A nanobody against an arsenate reductase family protein

A tryptophan on a helix is the most distinctive residue of the site examined here, a surface of helices, loops and strands on an arsenate reductase family protein from Eubacteriaceae. Every structure and outcome described is a model's prediction, and none has been measured.

The target sequence is: MISRILDNVAVSKFTYDPDTDKLTTDYIGDSHHLTDEYRQNYDWDELSKPLPLFVYYPKCSTCRKAKKFLDDNGVAYQSRDIAADRLKAPELLALMGRSELPVRRFFNTSGKLYRERGLKDQVGQMSPEAAAACLAEDGMLVKRPILALPDRVILGFNEDKWRAFLNL

The starting binder, a nanobody of 120 residues, is: QVQLQESGGGLVQAGGSLRLSCAASGSTSNINLMGWYRQAPGKEREQVAGINQVGLTAYADSVKGRFTISRDNDTVYLQMNSLKPEDTAVYYCAAIAYLSYFSPERFAYWGQGTQVTVSS

Folding the sequences together gives this model.
Amino acid sequence: MISRILDNVAVSKFTYDPDTDKLTTDYIGDSHHLTDEYRQNYDWDELSKPLPLFVYYPKCSTCRKAKKFLDDNGVAYQSRDIAADRLKAPELLALMGRSELPVRRFFNTSGKLYRERGLKDQVGQMSPEAAAACLAEDGMLVKRPILALPDRVILGFNEDKWRAFLNL
Amino acid sequence: QVQLQESGGGLVQAGGSLRLSCAASGSTSNINLMGWYRQAPGKEREQVAGINQVGLTAYADSVKGRFTISRDNDTVYLQMNSLKPEDTAVYYCAAIAYLSYFSPERFAYWGQGTQVTVSS
């Protein structure tokens, strides 16, 4: 594969297959509006940013729809199974801070565990730290799917909202 | 808990070529950038080339057009062509990772280094 450096204003398309861990480059850096000496420059800080993180539960039908949407649109992403690899409190706290949403939005409020623990009466009074600690106790408490980018987060799957979120 | 194992250094005449390899093992899922740094005697360590999880690359100006970084799974290669005496340095493989995806903190894992010497 011939590797290229992207400009800040260049347009590129990549396809990543998470099942085979293969990256397919459709095209790299269409920068005809820039001089040739700038086509291969890439910001090292941008290069080090992580892929979007898809937080999911395999048995959740909504998560399967979201995964299909990502795959059909050629979105490269990392996956995090909330049951097999639960989010830790520091991760949840960072995610909540990145979202600026109320902490209750991160709870699976339709879930059996949420109801059994009586969290409906508690969650409105929780600090972010308390909510993160609670959510970290069991991944089944966590709202899914979640799609996280370095600077923003979207909760729950809606195709139109995810399309806008990913600039598709 | 990432281990990096470099190979491929050595002595070469100016104009020659070398290929460095770096294999990453351990907990590699948090690695978002792998690459090469180098340090010549009496100088600070500098970035040489990097490649991320989706295949985007960056190069130092001093090596553009001569060096090519590539990746095959968790192994990263640096093809160094048209070598010059000023390329003489210890070359370190590095892996840049987040502490977690949601943390702004980044840290580097380093290999032991491999000597590249380019004679005039």

Residues are numbered sequentially along each chain, without an antibody numbering scheme. Each round mutates the best binder so far, called the incumbent, and is compared with it. The starting nanobody cannot be placed on the target with confidence.

Following Ala58 to Val, Tyr101 to Ile and Ser103 to Thr in round 1, predicted binding is greatly enhanced, and the variant becomes the incumbent. A defined complex emerges. Val58, in CDR2, rests against the target's Trp44 and Leu47. Ile101, in CDR3, lies among the target's Pro50, Leu53, Ala148, Leu149 and Pro150, and its backbone hydrogen-bonds to Arg98, while Thr103 only grazes the surface. Branched hydrocarbon side chains plausibly suit both nonpolar patches, although the mutations share the credit.

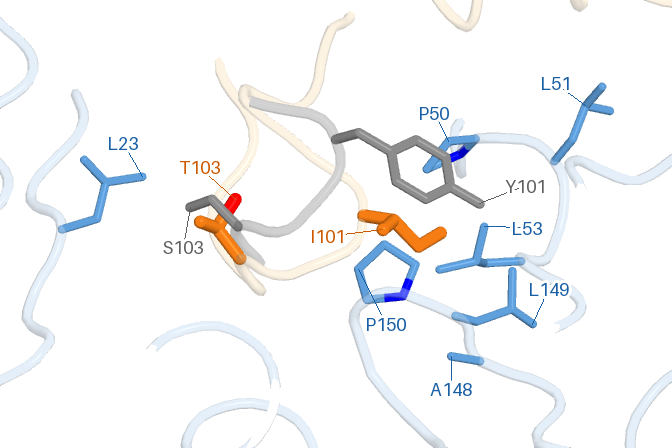
Tyr101 to Ile and Ser103 to Thr near target Pro50, Leu53 and Leu149, with old side chains gray, new ones orange and target residues blue. Each close-up shows one of several predicted models, with close polar atoms joined by dashes; the text follows the consensus of the predictions, so the two can differ.

In round 2, grafting Gly50 to Ala, Tyr59 to Phe and Ile96 to Ala onto the incumbent loosens its predicted grip. Ala50 meets the target's Trp44 more fully than glycine does, but the binder's Leu33 and Tyr37 lose their hold on that ring. Shortening Ile96 in CDR3 removes its contact with the target's Ser48, and position 59 makes no lasting contact either way. Disturbance around the tryptophan may contribute to the loss.

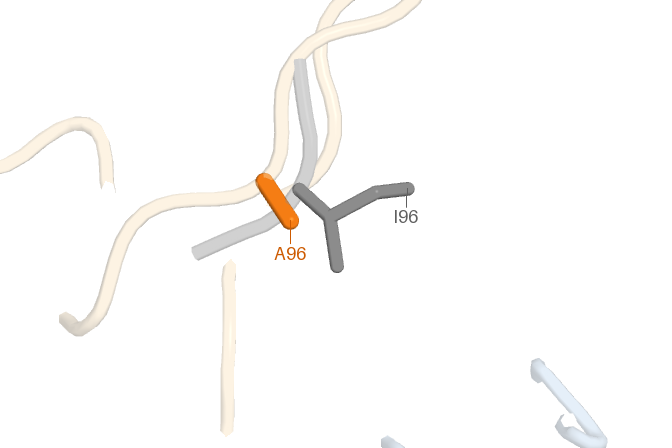
Ile96 to Ala, with no target residue close enough to be drawn.

If Tyr59 to Phe and Ala108 to Asp are introduced in round 3, the target is expected to find the binder a tighter partner. Neither position, in CDR2 and CDR3 respectively, touches the target consistently before or after. The nanobody docks differently, but the contacts do not explain the gain. Both mutations are carried forward.

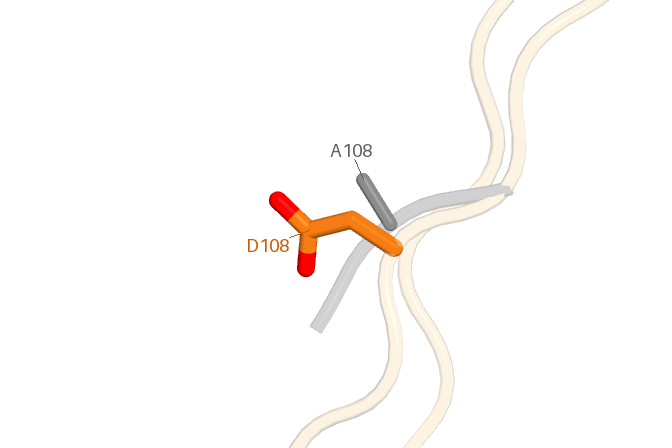
Ala108 to Asp, with no target residue within drawing range.

The round 4 variant, with Asn52 to Leu and Phe102 to Tyr, is predicted to be looser than the incumbent. Phe102 in CDR3 occupies a pocket formed by the target's Leu53, Leu87, Glu91 and Leu95. Tyrosine keeps these contacts and adds a hydrogen bond to Arg80. In CDR2, Leu52 presses on the target's Leu47, which asparagine only brushes, while the binder's Leu33 and Leu56 lose that same residue. The bulkier side chain may be displacing its neighbours.

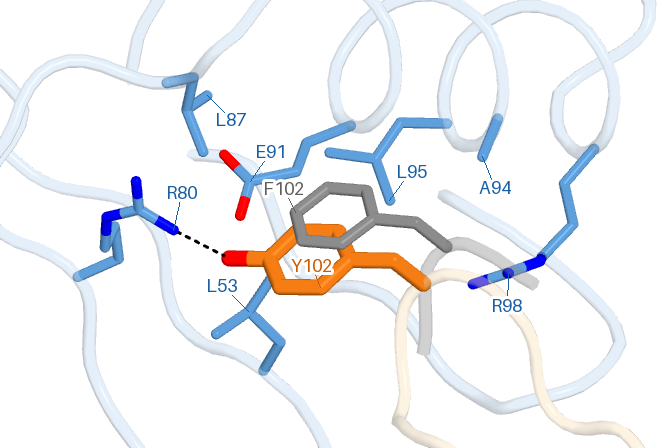
Phe102 to Tyr among target Leu53, Arg80, Leu87, Glu91 and Leu95.

Following Val58 to Ser and Phe102 to Asp in round 5, computed binding is sharply reduced. Ser58 hydrogen-bonds to the backbone of the target's Tyr42 but gives up valine's contact with Leu47. Asp102 loses the pocket leucines and the backbone bond to the target's Arg98, settling by Pro90 and Glu91. A carboxylate is probably ill suited to a greasy pocket bordered by glutamate.

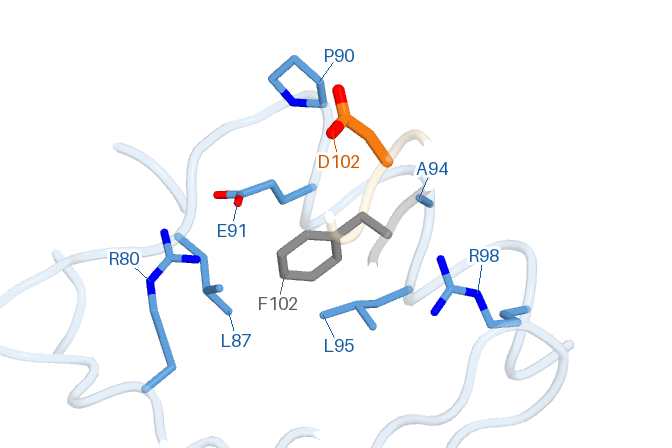
Phe102 to Asp near target Leu87, Pro90, Glu91 and Leu95.

In round 6, Asn52 to Gly alone improves the modelled grip and yields a new incumbent. Both residues make only slight contact with the target's Leu47, so the benefit appears indirect. As the nanobody resettles, its Asn32 and Ile101 reach the target's Pro50, and its Val54 trades Leu51 for Tyr38. Removing the side chain may give CDR2 the room or flexibility to seat better.

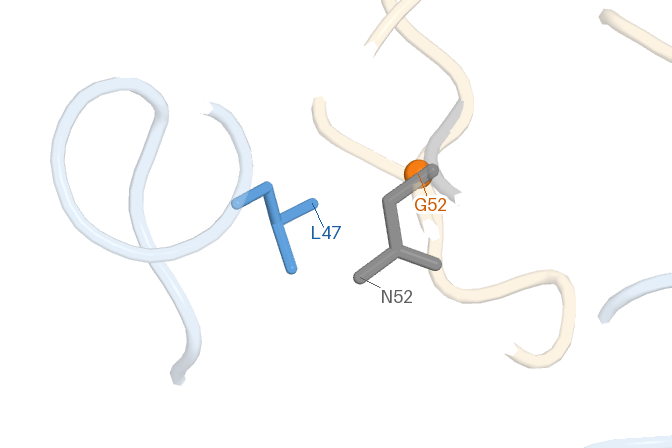
Asn52 to Gly beside target Leu47.

With Gly55 to Ser, Leu56 to Phe and Phe102 to Tyr in round 7, the target is expected to find a looser partner. Leu56 in CDR2 nestles among the target's Thr35, Tyr38, Tyr42 and Leu47, whereas the rigid phenyl ring keeps only Tyr42 and Leu47. Ser55 loses glycine's faint contact with Thr35. Tyr102 again bonds to the target's Arg80, but now forfeits Leu87 and the backbone bond to Arg98.

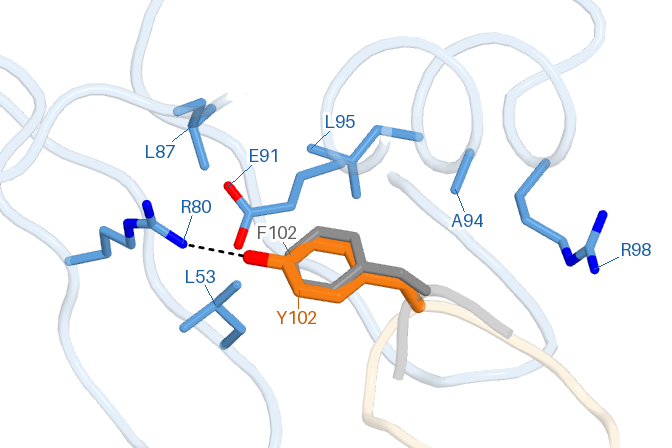
Phe102 to Tyr with target Leu53, Arg80, Leu87 and Arg98.

Round 8 combines Leu33 to Thr with Phe102 to Asp, and predicted binding falls far below the incumbent's. The binder no longer has a reliable position on the target. Leu33 in CDR1 ordinarily covers the target's Trp44, Leu47 and Ser48, so making both it and Phe102 smaller and more polar probably weakens separate hydrophobic anchors at once.

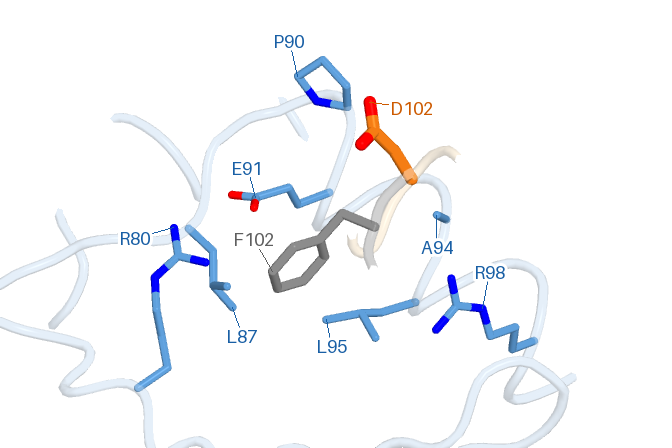
Phe102 to Asp with target Leu87, Glu91, Leu95 and Arg98.

Following Gly52 to Thr and Gln53 to Met in round 9, predicted binding is greatly reduced. Gln53 in CDR2 lies against the target's Leu51 and hydrogen-bonds to its backbone. Methionine has no amide to form that bond and loses contact altogether. Thr52 leans on the target's Leu47, as leucine does in round 4, again suggesting that bulk here is unhelpful.

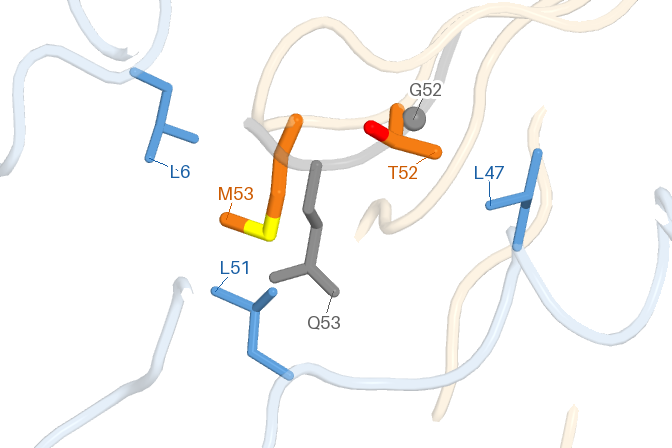
Gly52 to Thr and Gln53 to Met near target Leu47 and Leu51.

In round 10, returning Ile101 to Tyr loosens the computed grip considerably. Tyrosine retains most of isoleucine's partners and even hydrogen-bonds to the backbone of the target's Ala148 and Leu149. However, it loses Pro150, and the binder's Asn32 and Tyr98 part from the target's Ser48. This isolated mutation suggests that aliphatic fit matters more here than added hydrogen bonds, and that Ile101 contributes to the gain in round 1.

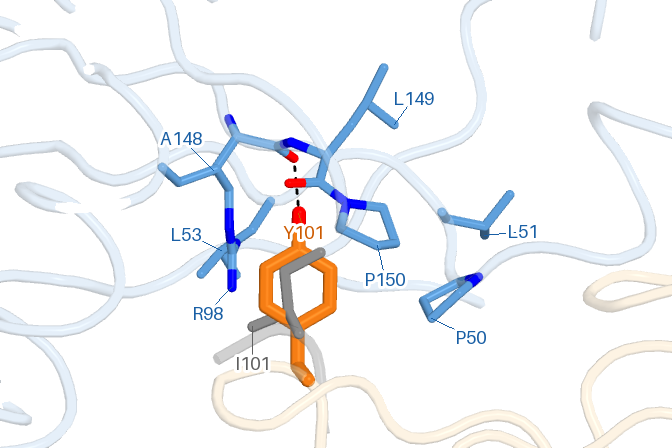
Ile101 to Tyr among target Pro50, Leu53, Ala148, Leu149 and Pro150.

If Asn32 to Tyr and Phe102 to Asp are introduced in round 11, the expected result is a much looser partner. Asn32 in CDR1 runs along the target's Ser48, Lys49 and Pro50, whereas tyrosine keeps only the proline. Asp102 again abandons the pocket leucines and skims the rim. Since aspartate accompanies large losses in other rounds, the cost of Tyr32 itself is uncertain.

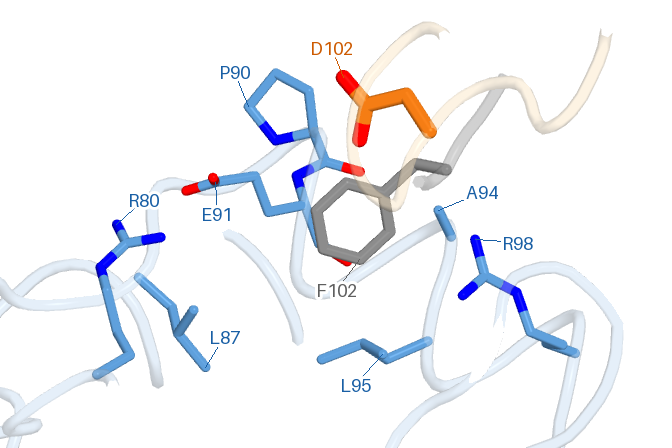
Phe102 to Asp near target Pro90, Glu91, Ala94 and Arg98.

The round 12 variant, with Leu56 to Ala, Thr103 to Tyr and Pro104 to Ala, is modelled as weaker than the incumbent. Alanine appears too short to fill Leu56's niche and merely brushes the target's Leu47. In CDR3, Tyr103 makes only glancing contacts, and Ala104 keeps the target's Pro150 but loses proline's contact with Arg98.

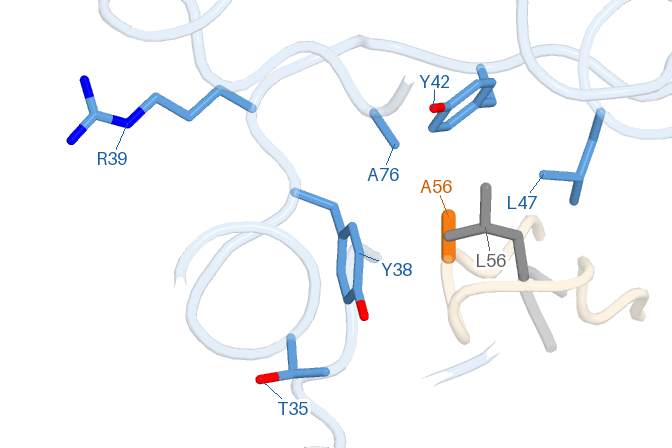
Leu56 to Ala near target Thr35, Tyr38, Tyr42 and Leu47.

Following Leu56 to Val, Ile101 to Val and Phe102 to Leu in round 13, predicted binding is reduced. Val56 reaches only the target's Leu47, and Leu102 falls short of Leu87, while Val101 exchanges Pro150 for Ala148. All remain hydrophobic but are smaller, which suggests that these sites need volume as well as nonpolar character.

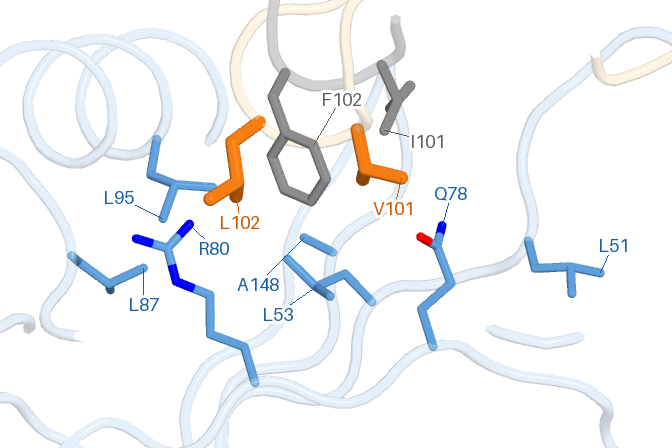
Ile101 to Val and Phe102 to Leu near target Leu53, Leu87, Leu95 and Ala148.

In round 14, grafting Val54 to Asn, Ile101 to Trp and Phe102 to Val onto the incumbent greatly loosens its predicted grip. Asn54 in CDR2 swaps contact with the target's Tyr38 for a backbone hydrogen bond to Ser31. Trp101 leaves the target's Pro50, Leu149 and Pro150 and reaches Leu95, while Val102 loses all the pocket leucines. Moving the aromatic bulk along the loop seems a poor substitute for the Ile101 and Phe102 pair.

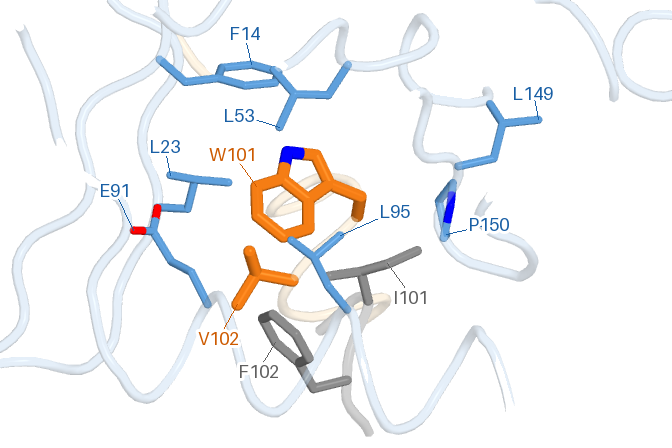
Ile101 to Trp and Phe102 to Val near target Leu53, Glu91, Leu95 and Leu149.

With Ile101 to Tyr and Phe102 to Ser in round 15, the target is expected to find a far looser partner. Tyr101 bonds to the backbone of the target's Leu51 but loses Leu149 and Pro150. Ser102 leaves the pocket and only grazes Arg98, and neither position keeps its backbone bond to that target arginine. The new polar contact apparently cannot replace the lost packing.

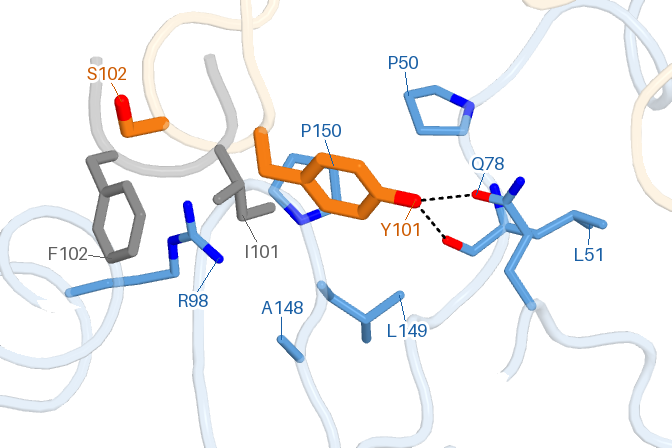
Ile101 to Tyr and Phe102 to Ser near target Pro50, Leu51, Arg98 and Leu149.

Round 16 brings Ser100 to Gly, Ile101 to Asp and Pro104 to Gly, and the variant is computed to be far weaker than the incumbent. Asp101 leaves the nonpolar patch and loses the bond to the target's Arg98. Gly100 loses a slight contact with the target's Pro50, and Gly104 keeps only a trace of Pro150. The charge is probably hard to bury, and the glycines may also slacken CDR3.

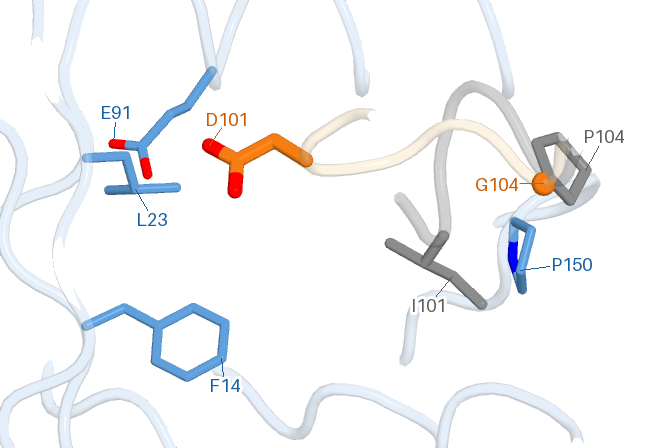
Ile101 to Asp and Pro104 to Gly near target Leu23, Glu91 and Pro150.

The best design overall is that of round 6, carrying Asn52 to Gly, Ala58 to Val, Tyr59 to Phe, Tyr101 to Ile, Ser103 to Thr and Ala108 to Asp. It has a confidently modelled interface and is predicted to bind far better than the starting nanobody.

Its sequence is: QVQLQESGGGLVQAGGSLRLSCAASGSTSNINLMGWYRQAPGKEREQVAGIGQVGLTVFADSVKGRFTISRDNDTVYLQMNSLKPEDTAVYYCAAIAYLSIFTPERFDYWGQGTQVTVSS

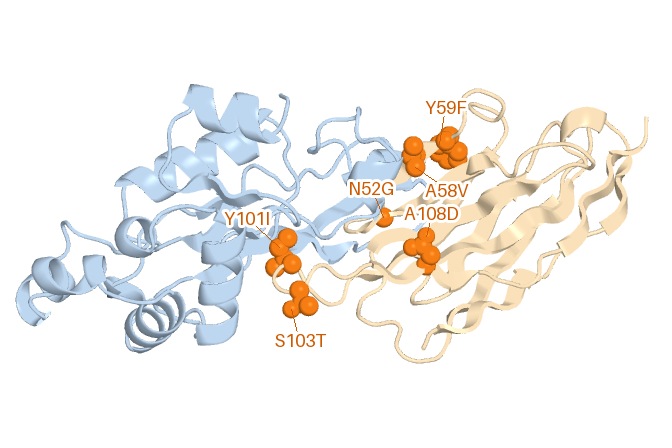
The whole final complex, with the target pale blue, the binder pale orange and side chains that differ from the start as orange spheres.

The predictions favor a binder that covers two largely hydrophobic regions. Around the target's Trp44 and Leu47, they favor aliphatic side chains at binder positions 33, 56 and 58, supported by a hydrogen bond from framework Tyr37 to the tryptophan. Glycine is preferred at 52, and Gln53 supplies a bond to the target's Leu51 backbone. In the other region, they favor isoleucine at 101 against the target's Pro50, Leu53, Leu149 and Pro150, and phenylalanine at 102 in the leucine-lined pocket, with both backbones bonded to Arg98.

The predictions disfavor bulk at 52, aromatic residues at 101, charge at 101 or 102, shorter side chains at 56 or 102, and trading close packing for extra hydrogen bonds. Only Gly52 and Ile101 are supported by single mutations, so the other preferences are inferences from mutations made together.